Sequence variants of a minibinder against an EF-Tu C-terminal domain protein

The target was a bacterial translation elongation factor EFTu/EF1A C-terminal domain-containing protein.

Target sequence: MIGTDENRAVLHVEVIFWGGKRKSPPSLVSGKYSPHFVVTGTTEYLGVCFLDGTERCAFDETALGNAQPLYPDTIDYAPLENNAEFLIYEGAKVVGKGRVLGRTVPYQVKQQRK

Starting binder sequence: SKLRRAIRKLIKAAKKYYKALVKGLEDGDPNSKKVKRLKKRFNKAKKRFLALSGQLPGDYAEDIDDVKNFEVEDEDTVALLDNIIVHLQKILQ

Computed backbone of the complex, before any changes:
């Protein structure tokens, strides 16, 4: 899907961050949390950035998030299809898991070009 | 090529910096002498890469911006550095 609007789709996910992996849960609302997703049964590190979501995550509790692909021009994000299950990586450390609930293609992005 | 050598050096410096940042955050000492030294080496490799980055196809504009603008604030922002490392490795493939 590289080079398509579909590869830029915002990923609507449910996630759980596990206790004992980080000092505190990450913020999904700062716009600065950029982990990898690795789909179950695959090895590809898929970098994303959380745009918004549950305001105060708690360890071991389900949170909702909206994550955008970091590198849609060079990475194929097709494995993150609806209902795909994934692990959340920070380097070699697995900090949680998630599932894709849906995808929304950003319709206005291309129409806003100068 | 000079660009590929610069990328390899940046990956090496970034990996060392990332490891020290993660360890420093775990230990409550993220601004240790070791972290500051490795930040310096990372920034040196970053400058050389950026000077040569115009040779990369436009598909890598987001990668270049992430390298250029990377700043550590907390455990969340450190995760981006690993994204940068992985993606630089893909450029060499």
């Amino acid at each position: 899907m590289i080079g398509t609007d579909e590869n830029r789709a915002v990923l609507h996910v449910e996630v759980i961050f596990w206790g004992g992996k980080r000092k505190s849960p990450p913020s999904l609302v700062s716009g600065k949390y950029s982990p990898h997703f690795v789909v179950t049964g695959t090895t590809e590190y898929l970098g994303v950035c959380f745009l918004d979501g549950t305001e105060r995550c708690a360890f071991d509790e389900t949170a909702l998030g909206n994550a955008q692909p970091l590198y849609p021009d060079t990475i194929d994000y097709a494995p993150l299809e609806n209902n795909a299950e994934f692990l959340i990586y920070e380097g070699a450390k697995v900090v949680g898991k998630g599932r894709v609930l849906g995808r929304t293609v950003p319709y206005q992005v291309k129409q806003q070009r100068k | 090529s000079k660009l590929r050598r610069a990328i390899r050096k940046l990956i090496k410096a970034a990996k060392k910096y990332y490891k020290a940042l993660v360890k420093g955050l775990e230990d409550g000492d993220p601004n240790s002498k070791k972290v500051k030294r490795l930040k310096k080496r990372f920034n040196k490799a970053k400058k050389r890469f950026l000077a040569l980055s115009g040779q990369l196809p436009g598909d890598y504009a987001e990668d270049i911006d992430d390298v250029k603008n990377f700043e550590v604030e907390d455990e969340d922002t450190v995760a981006l550095l690993d994204n940068i490392i992985v993606h630089l490795q893909k450029i060499l493939q």

All structures and effects on binding were computed by prediction, and none was measured.

Step 1 made the binder edits Leu25Glu, Glu62Tyr and Glu75Ser. The Leu25 backbone had hydrogen-bonded to target Lys23, Glu62 had formed a salt bridge with target Arg8, and Glu75 had rested against target Arg22. Computed against the parent sequence, the result was strongly negative for binding. No reliable complex emerged to show why.

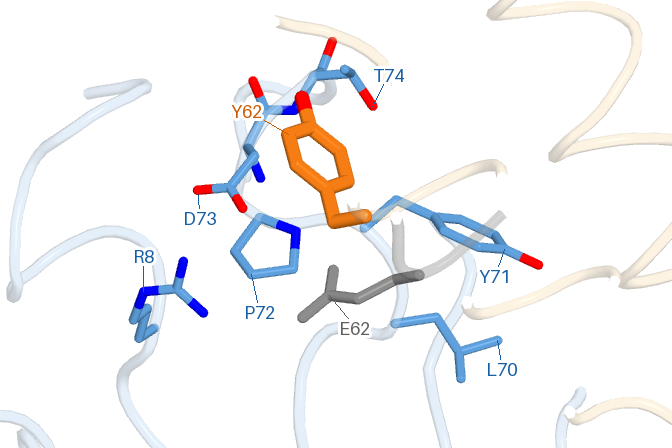
Glu62Tyr overlaid on the parent pose near target Arg8 and Asp73, with the old side chain gray, the new one orange and target residues blue. The close-ups each come from a single predicted structure, whose polar contacts are dashed; the text follows the consensus of the predictions, so the two can differ.

Step 2 combined Glu62Trp and Glu73Trp, replacing the salt-bridge partners of target Arg8 and Lys32. The predicted outcome was a loss of affinity. Trp62 lay against target Leu70, Trp73 found no stable partner, and binder Asp66 lost its hydrogen bond to target Tyr71. The new hydrophobic contact probably could not repay the polar ones lost.

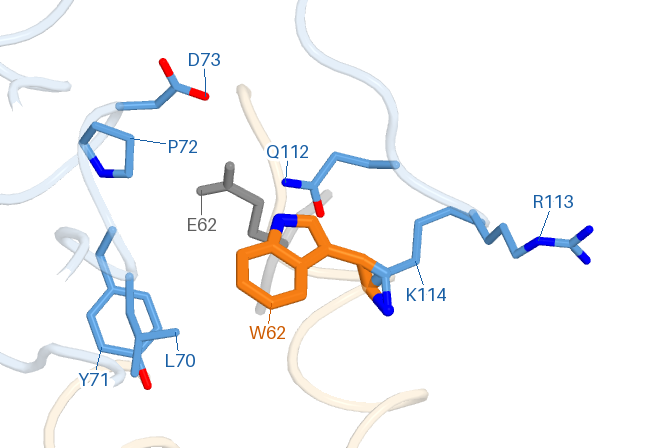
Glu62Trp near target Leu70, Tyr71 and Asp73.

Step 3 introduced Glu26Gln, Glu62Asn and Ala79Gly. Glu26 had grazed target Lys23 and Lys93, Glu62 had paired with target Arg8, and Ala79 had met target Glu90. With these edits, the binder was predicted to bind far more loosely. Asn62 reached target Tyr71 and Ile75, but binder Tyr18 and Asn83 each lost a hydrogen bond to the target backbone. Glycine offered little contact and may have destabilized helix 4, the main binding helix.

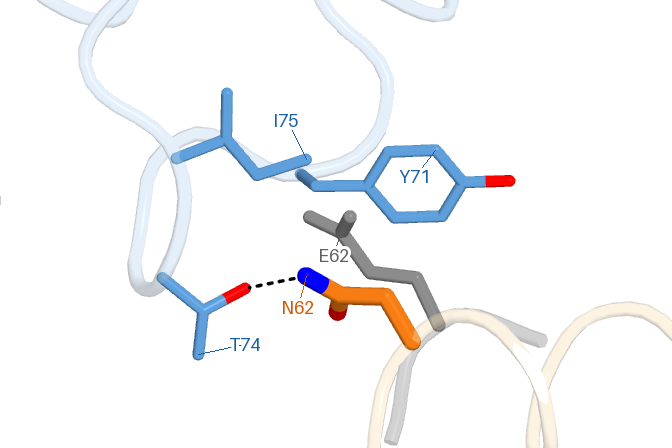
Glu62Asn near target Tyr71, Thr74 and Ile75, with the parent overlaid on the new pose.

Step 4 placed Glu75Tyr, Ile84Trp and Val86Tyr in helix 4, where the old residues had touched target Arg22, Tyr71 (faintly) and His36, respectively. The substitutions greatly reduced predicted affinity and left the binding mode uncertain. The aromatic rings may have been too bulky here.

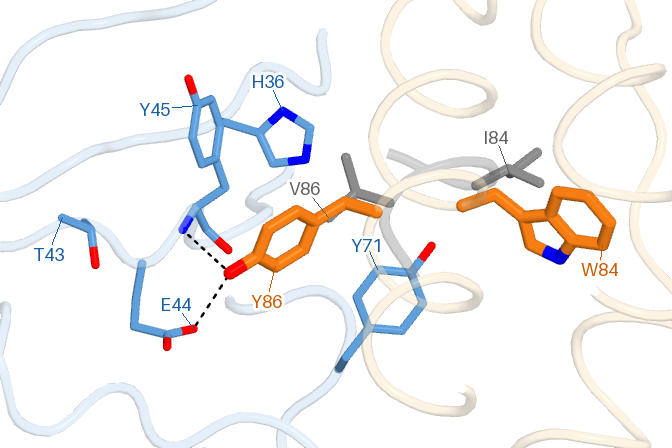
Val86Tyr and Ile84Trp near target His36, Tyr45 and Tyr71.

Step 5 applied Glu73Met and Glu75Thr to the acids lying against target Lys32 and Arg22. With both in place, the modelled binder fell far short of the parent sequence and could not be placed reliably. Removing negative charge beside these basic loop residues was a plausible cause.

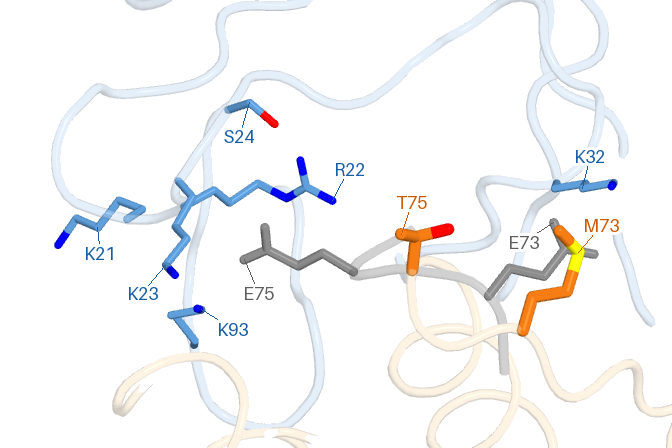
Glu75Thr and Glu73Met overlaid on the parent pose near target Arg22 and Lys32.

Step 6 paired Gly28Gln with His87Trp. Gly28, in a loop, had brushed target Lys23, while His87 had nestled among target Tyr71, Thr74 and Ile75, hydrogen-bonding to the threonine. The computed consequence for complex formation was a large loss, with no well-defined pose. Tryptophan may have been too large for the histidine's site.

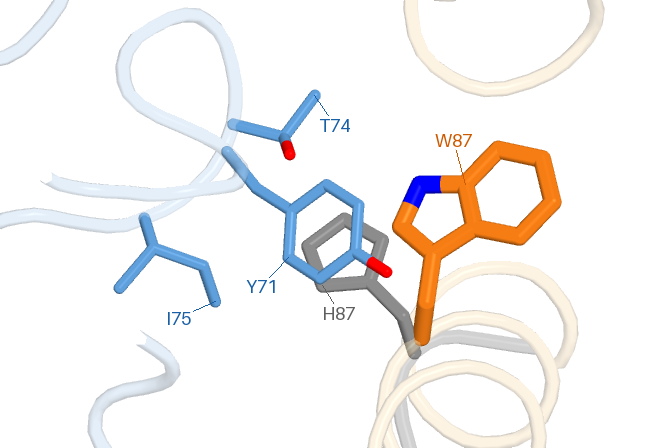
His87Trp overlaid on the parent pose near target Tyr71, Thr74 and Ile75.

Step 7 comprised Glu26Tyr, Asp76Trp and Asp82His. Glu26 had only skimmed the target, whereas Asp76 had bonded to target Arg22 and the Ser27 backbone, and Asp82 to target His36 and the Gly91 backbone. The computed comparison was strongly negative for binding. No dependable structure resulted, but large rings would be unlikely to reproduce the bonds of these short carboxylates.

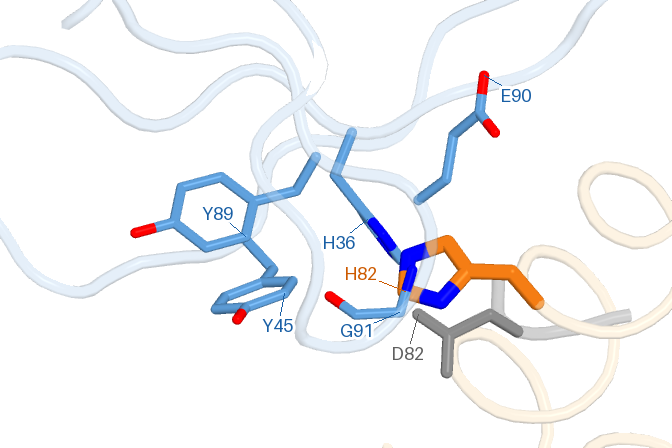
Asp82His overlaid on the parent pose near target His36 and Gly91.

Step 8 changed the same partners of target Arg22 and His36 through Asp76His and Asp82Tyr. The prediction was a severe loss of affinity, without a credible pose. Since binder Glu26 was untouched, at least one of the aspartates appeared important.

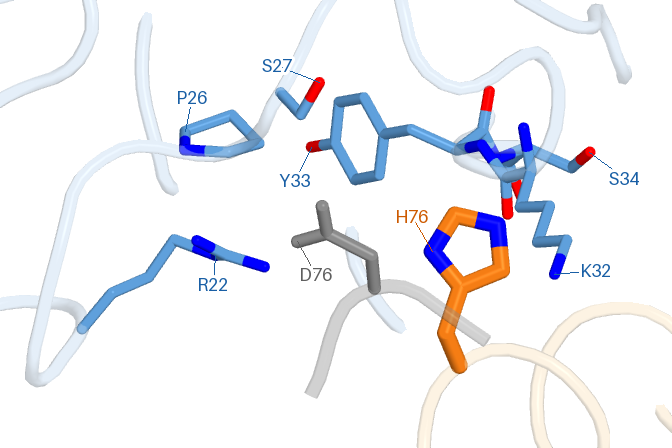
Asp76His overlaid on the parent pose near target Arg22, Ser27 and Tyr33.

Step 9 introduced Glu62Pro and Glu73Trp at the salt bridges to target Arg8 and Lys32. This variant was expected to bind much more loosely, and its placement was unresolved. It differed from step 2 only at position 62, suggesting that proline, which lacks a backbone amide hydrogen, disturbed helix 3.

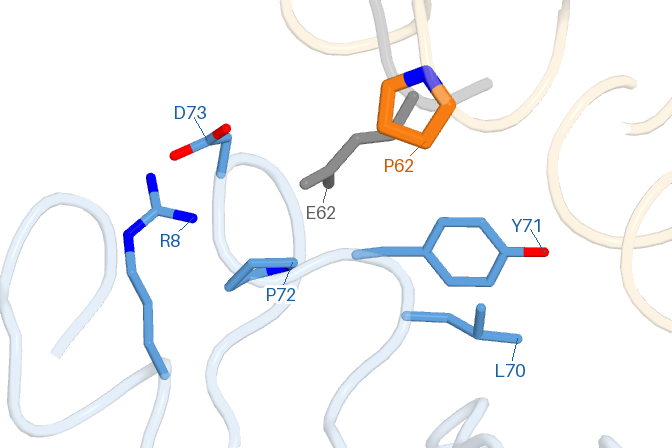
Glu62Pro near target Arg8, Tyr71 and Asp73.

Step 10 combined Arg8Lys, Glu73Lys and His87Glu. The binder's Arg8 had made no lasting contact, Glu73 had paired with target Lys32, and His87 had engaged target Tyr71, Thr74 and Ile75. The substitutions sharply reduced predicted affinity. Lys73 faced target Lys32, probably repelling it, and Glu87 retained only target Tyr71.

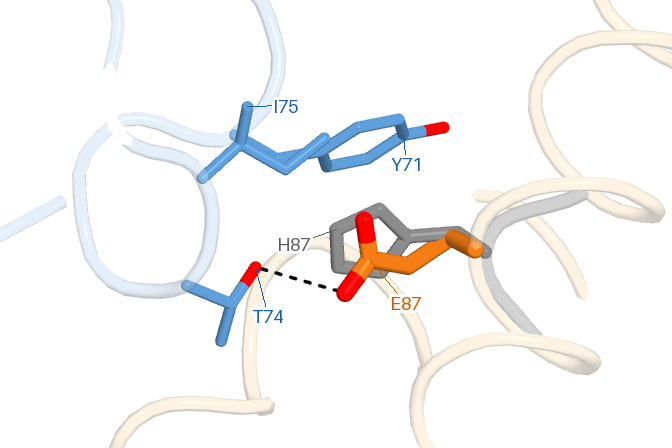
His87Glu near target Tyr71, Thr74 and Ile75.

Step 11 made Leu25Tyr and Glu62Asp. Leu25 had bonded through its backbone to target Lys23, and Glu62 had bridged to target Arg8 while lying near target Asp73. With these in place, the binder was predicted to outbind the parent sequence, which it replaced. Tyr25 only grazed target Lys23. Asp62 stayed near target Asp73 but lay against target Tyr71 and formed a salt bridge with target Lys114. The shorter acid may have fitted better, although neither edit was tested alone.

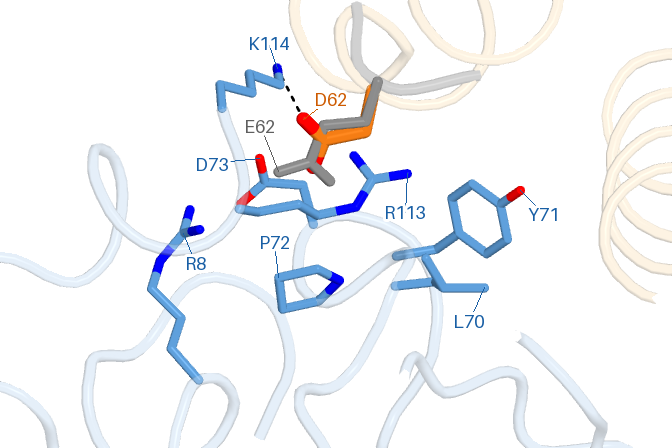
Glu62Asp near target Arg8, Tyr71, Asp73 and Lys114.

Step 12 introduced Asp62Thr, Asp82Ser and His87Met, whose predecessors had engaged target Tyr71 and Lys114, His36 and Gly91, and Tyr71 and Ile75, respectively. The modelled consequence for binding was a large loss. Thr62 lacked the salt bridge, Ser82 scarcely reached its partners, and Met87 kept only target Tyr71. Any of these losses could have contributed.

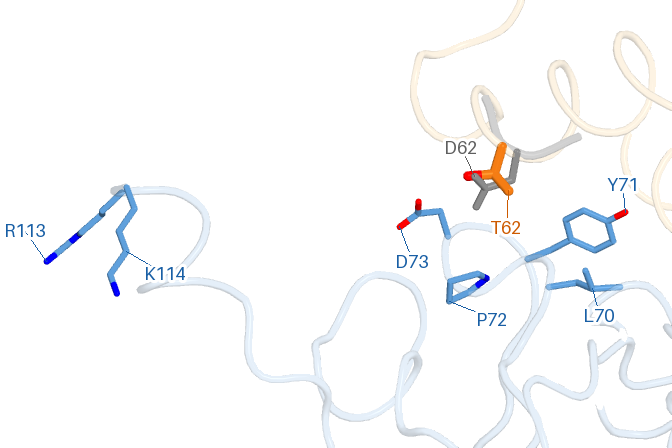
Asp62Thr near target Leu70, Tyr71 and Lys114.

Step 13 comprised Asp62Lys, Asp65Tyr and Thr77Ser. Asp62 had contacted target Tyr71 and Lys114, Asp65 had brushed that lysine, and Thr77 had leaned on target Lys32. Computed against the parent sequence, the result was positive for binding, and all three edits were carried forward. Lys62 kept the contact with target Tyr71, Tyr65 had no persistent partner, and Ser77 scarcely met target Lys32. Elsewhere, binder Glu26 gained a salt bridge to target Lys21, which may have helped. Relief of repulsion from target Asp73 was also possible, though earlier variants lacking an acid at position 62 had fared poorly.

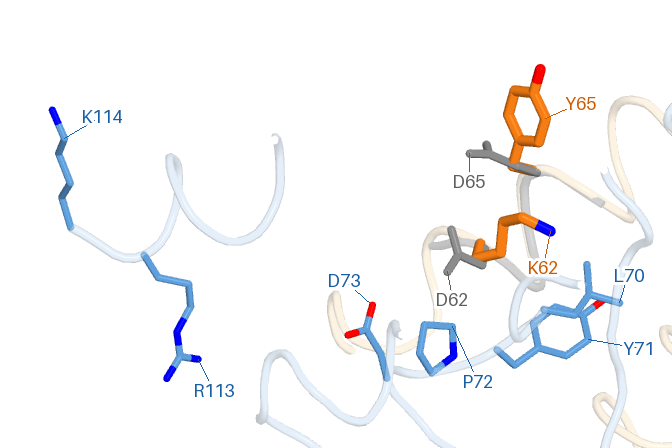
Asp62Lys and Asp65Tyr near target Tyr71, Asp73 and Lys114.

Step 14 made Asp76Glu, Leu80Met and Asn83Ile. Asp76 had paired with target Arg22, Leu80 had covered target Ser34 and Leu70, and Asn83 had hydrogen-bonded to target His36 and the backbone of Ser34 and Pro35. The predicted outcome was a large loss of affinity. Met80 preserved its contacts, but Glu76 lost the salt bridge, as did binder Glu26 with target Lys21. Ile83 filled its site without hydrogen bonds, so packing apparently could not replace precise polar pairing.

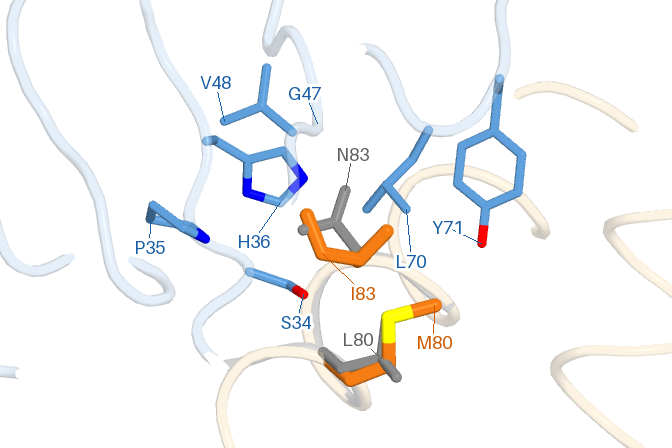
Asn83Ile and Leu80Met near target Ser34, His36 and Leu70.

Step 15 applied Asp82Glu and Asn83Thr to the residues hydrogen-bonded to target His36. Once edited, the binder was predicted to bind far more loosely, with no settled orientation. Both side chains remained polar, suggesting that length and shape mattered here.

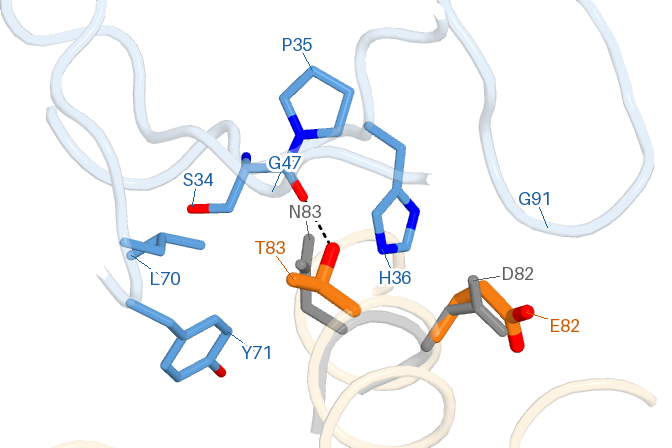
Asn83Thr and Asp82Glu near target Ser34, His36 and Gly91.

Step 16 paired Asp59Glu with Lys62Ala. Asp59, in a loop, had lightly touched target Asp73 and Thr74, and Lys62 had rested on target Tyr71. The substitutions reduced predicted affinity. Glu59 met target Thr74 and Ala62 still met target Tyr71, so local contacts explained little, although binder Glu26 lost its salt bridge to target Lys21.

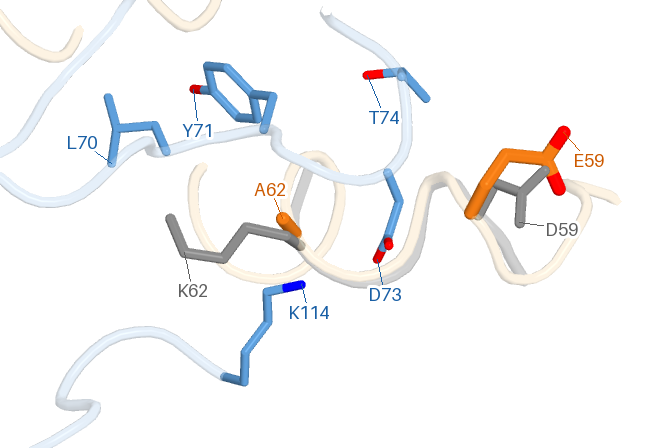
Lys62Ala and Asp59Glu near target Tyr71, Asp73 and Thr74.

Step 17 introduced Tyr18Glu and Asp82Ala. Tyr18, in helix 1, had hydrogen-bonded to the backbone of target Gly91, and Asp82 to target His36. With these in place, the binder was predicted to underperform the parent sequence. Both new residues made only glancing contact, and the missing hydrogen bonds were the likely cost.

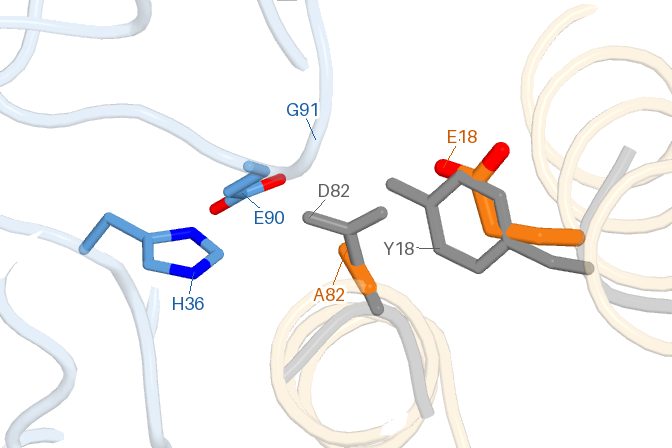
Asp82Ala and Tyr18Glu near target His36, Glu90 and Gly91.

Step 18 combined Tyr18Ile and Lys62Leu, replacing residues that had touched target Gly91 and Tyr71. The computed consequence for complex formation was a large loss, and no trustworthy pose was obtained. Losing the tyrosine hydroxyl or the lysine charge may have been responsible.

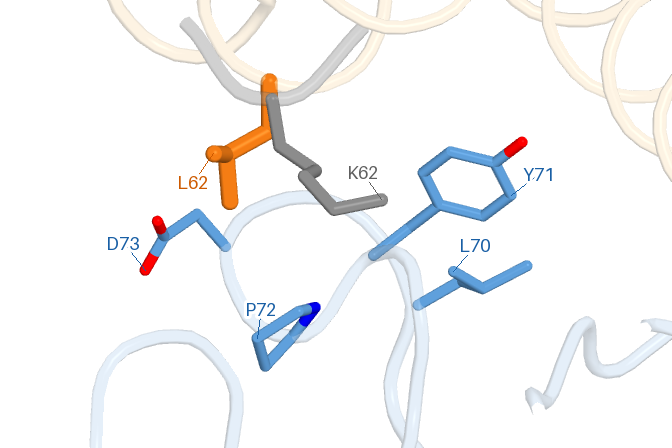
Lys62Leu near target Leu70, Tyr71 and Asp73.

The best design was that of step 13, which carried Leu25Tyr, Glu62Lys, Asp65Tyr and Thr77Ser relative to the start and was predicted to bind far better than it.

Final binder sequence: SKLRRAIRKLIKAAKKYYKALVKGYEDGDPNSKKVKRLKKRFNKAKKRFLALSGQLPGDYAKDIYDVKNFEVEDEDSVALLDNIIVHLQKILQ

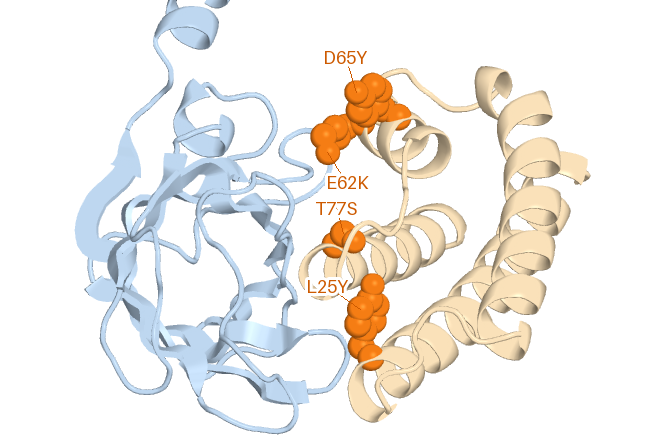
The final complex, with the target pale blue, the binder pale orange and side chains differing from the start as orange spheres.

Overall, the predictions favored an interface carried by helix 4, though no edit was tested singly. Its core was short and polar: binder Asp76 for target Arg22 and the Ser27 backbone, and Asp82 and Asn83 for target His36 and the nearby backbone. Binder Leu80, Val86 and His87 supplied moderately sized packing against target Leu70, His36 and Tyr71, respectively.

Around this core, the predictions favored tyrosine at binder position 18 for target Gly91, and acids at 26, 73 and 75 for target Lys21 and Lys93, Lys32, and Arg22. Binder Asp66 hydrogen-bonded to target Tyr71, beside which the improved designs carried aspartate or lysine at 62. They disfavored variants that put bulky aromatics in helix 4, placed glycine or proline in the contacting helices, set a positive charge opposite target Lys32, or made even conservative changes at positions 76, 82 and 83.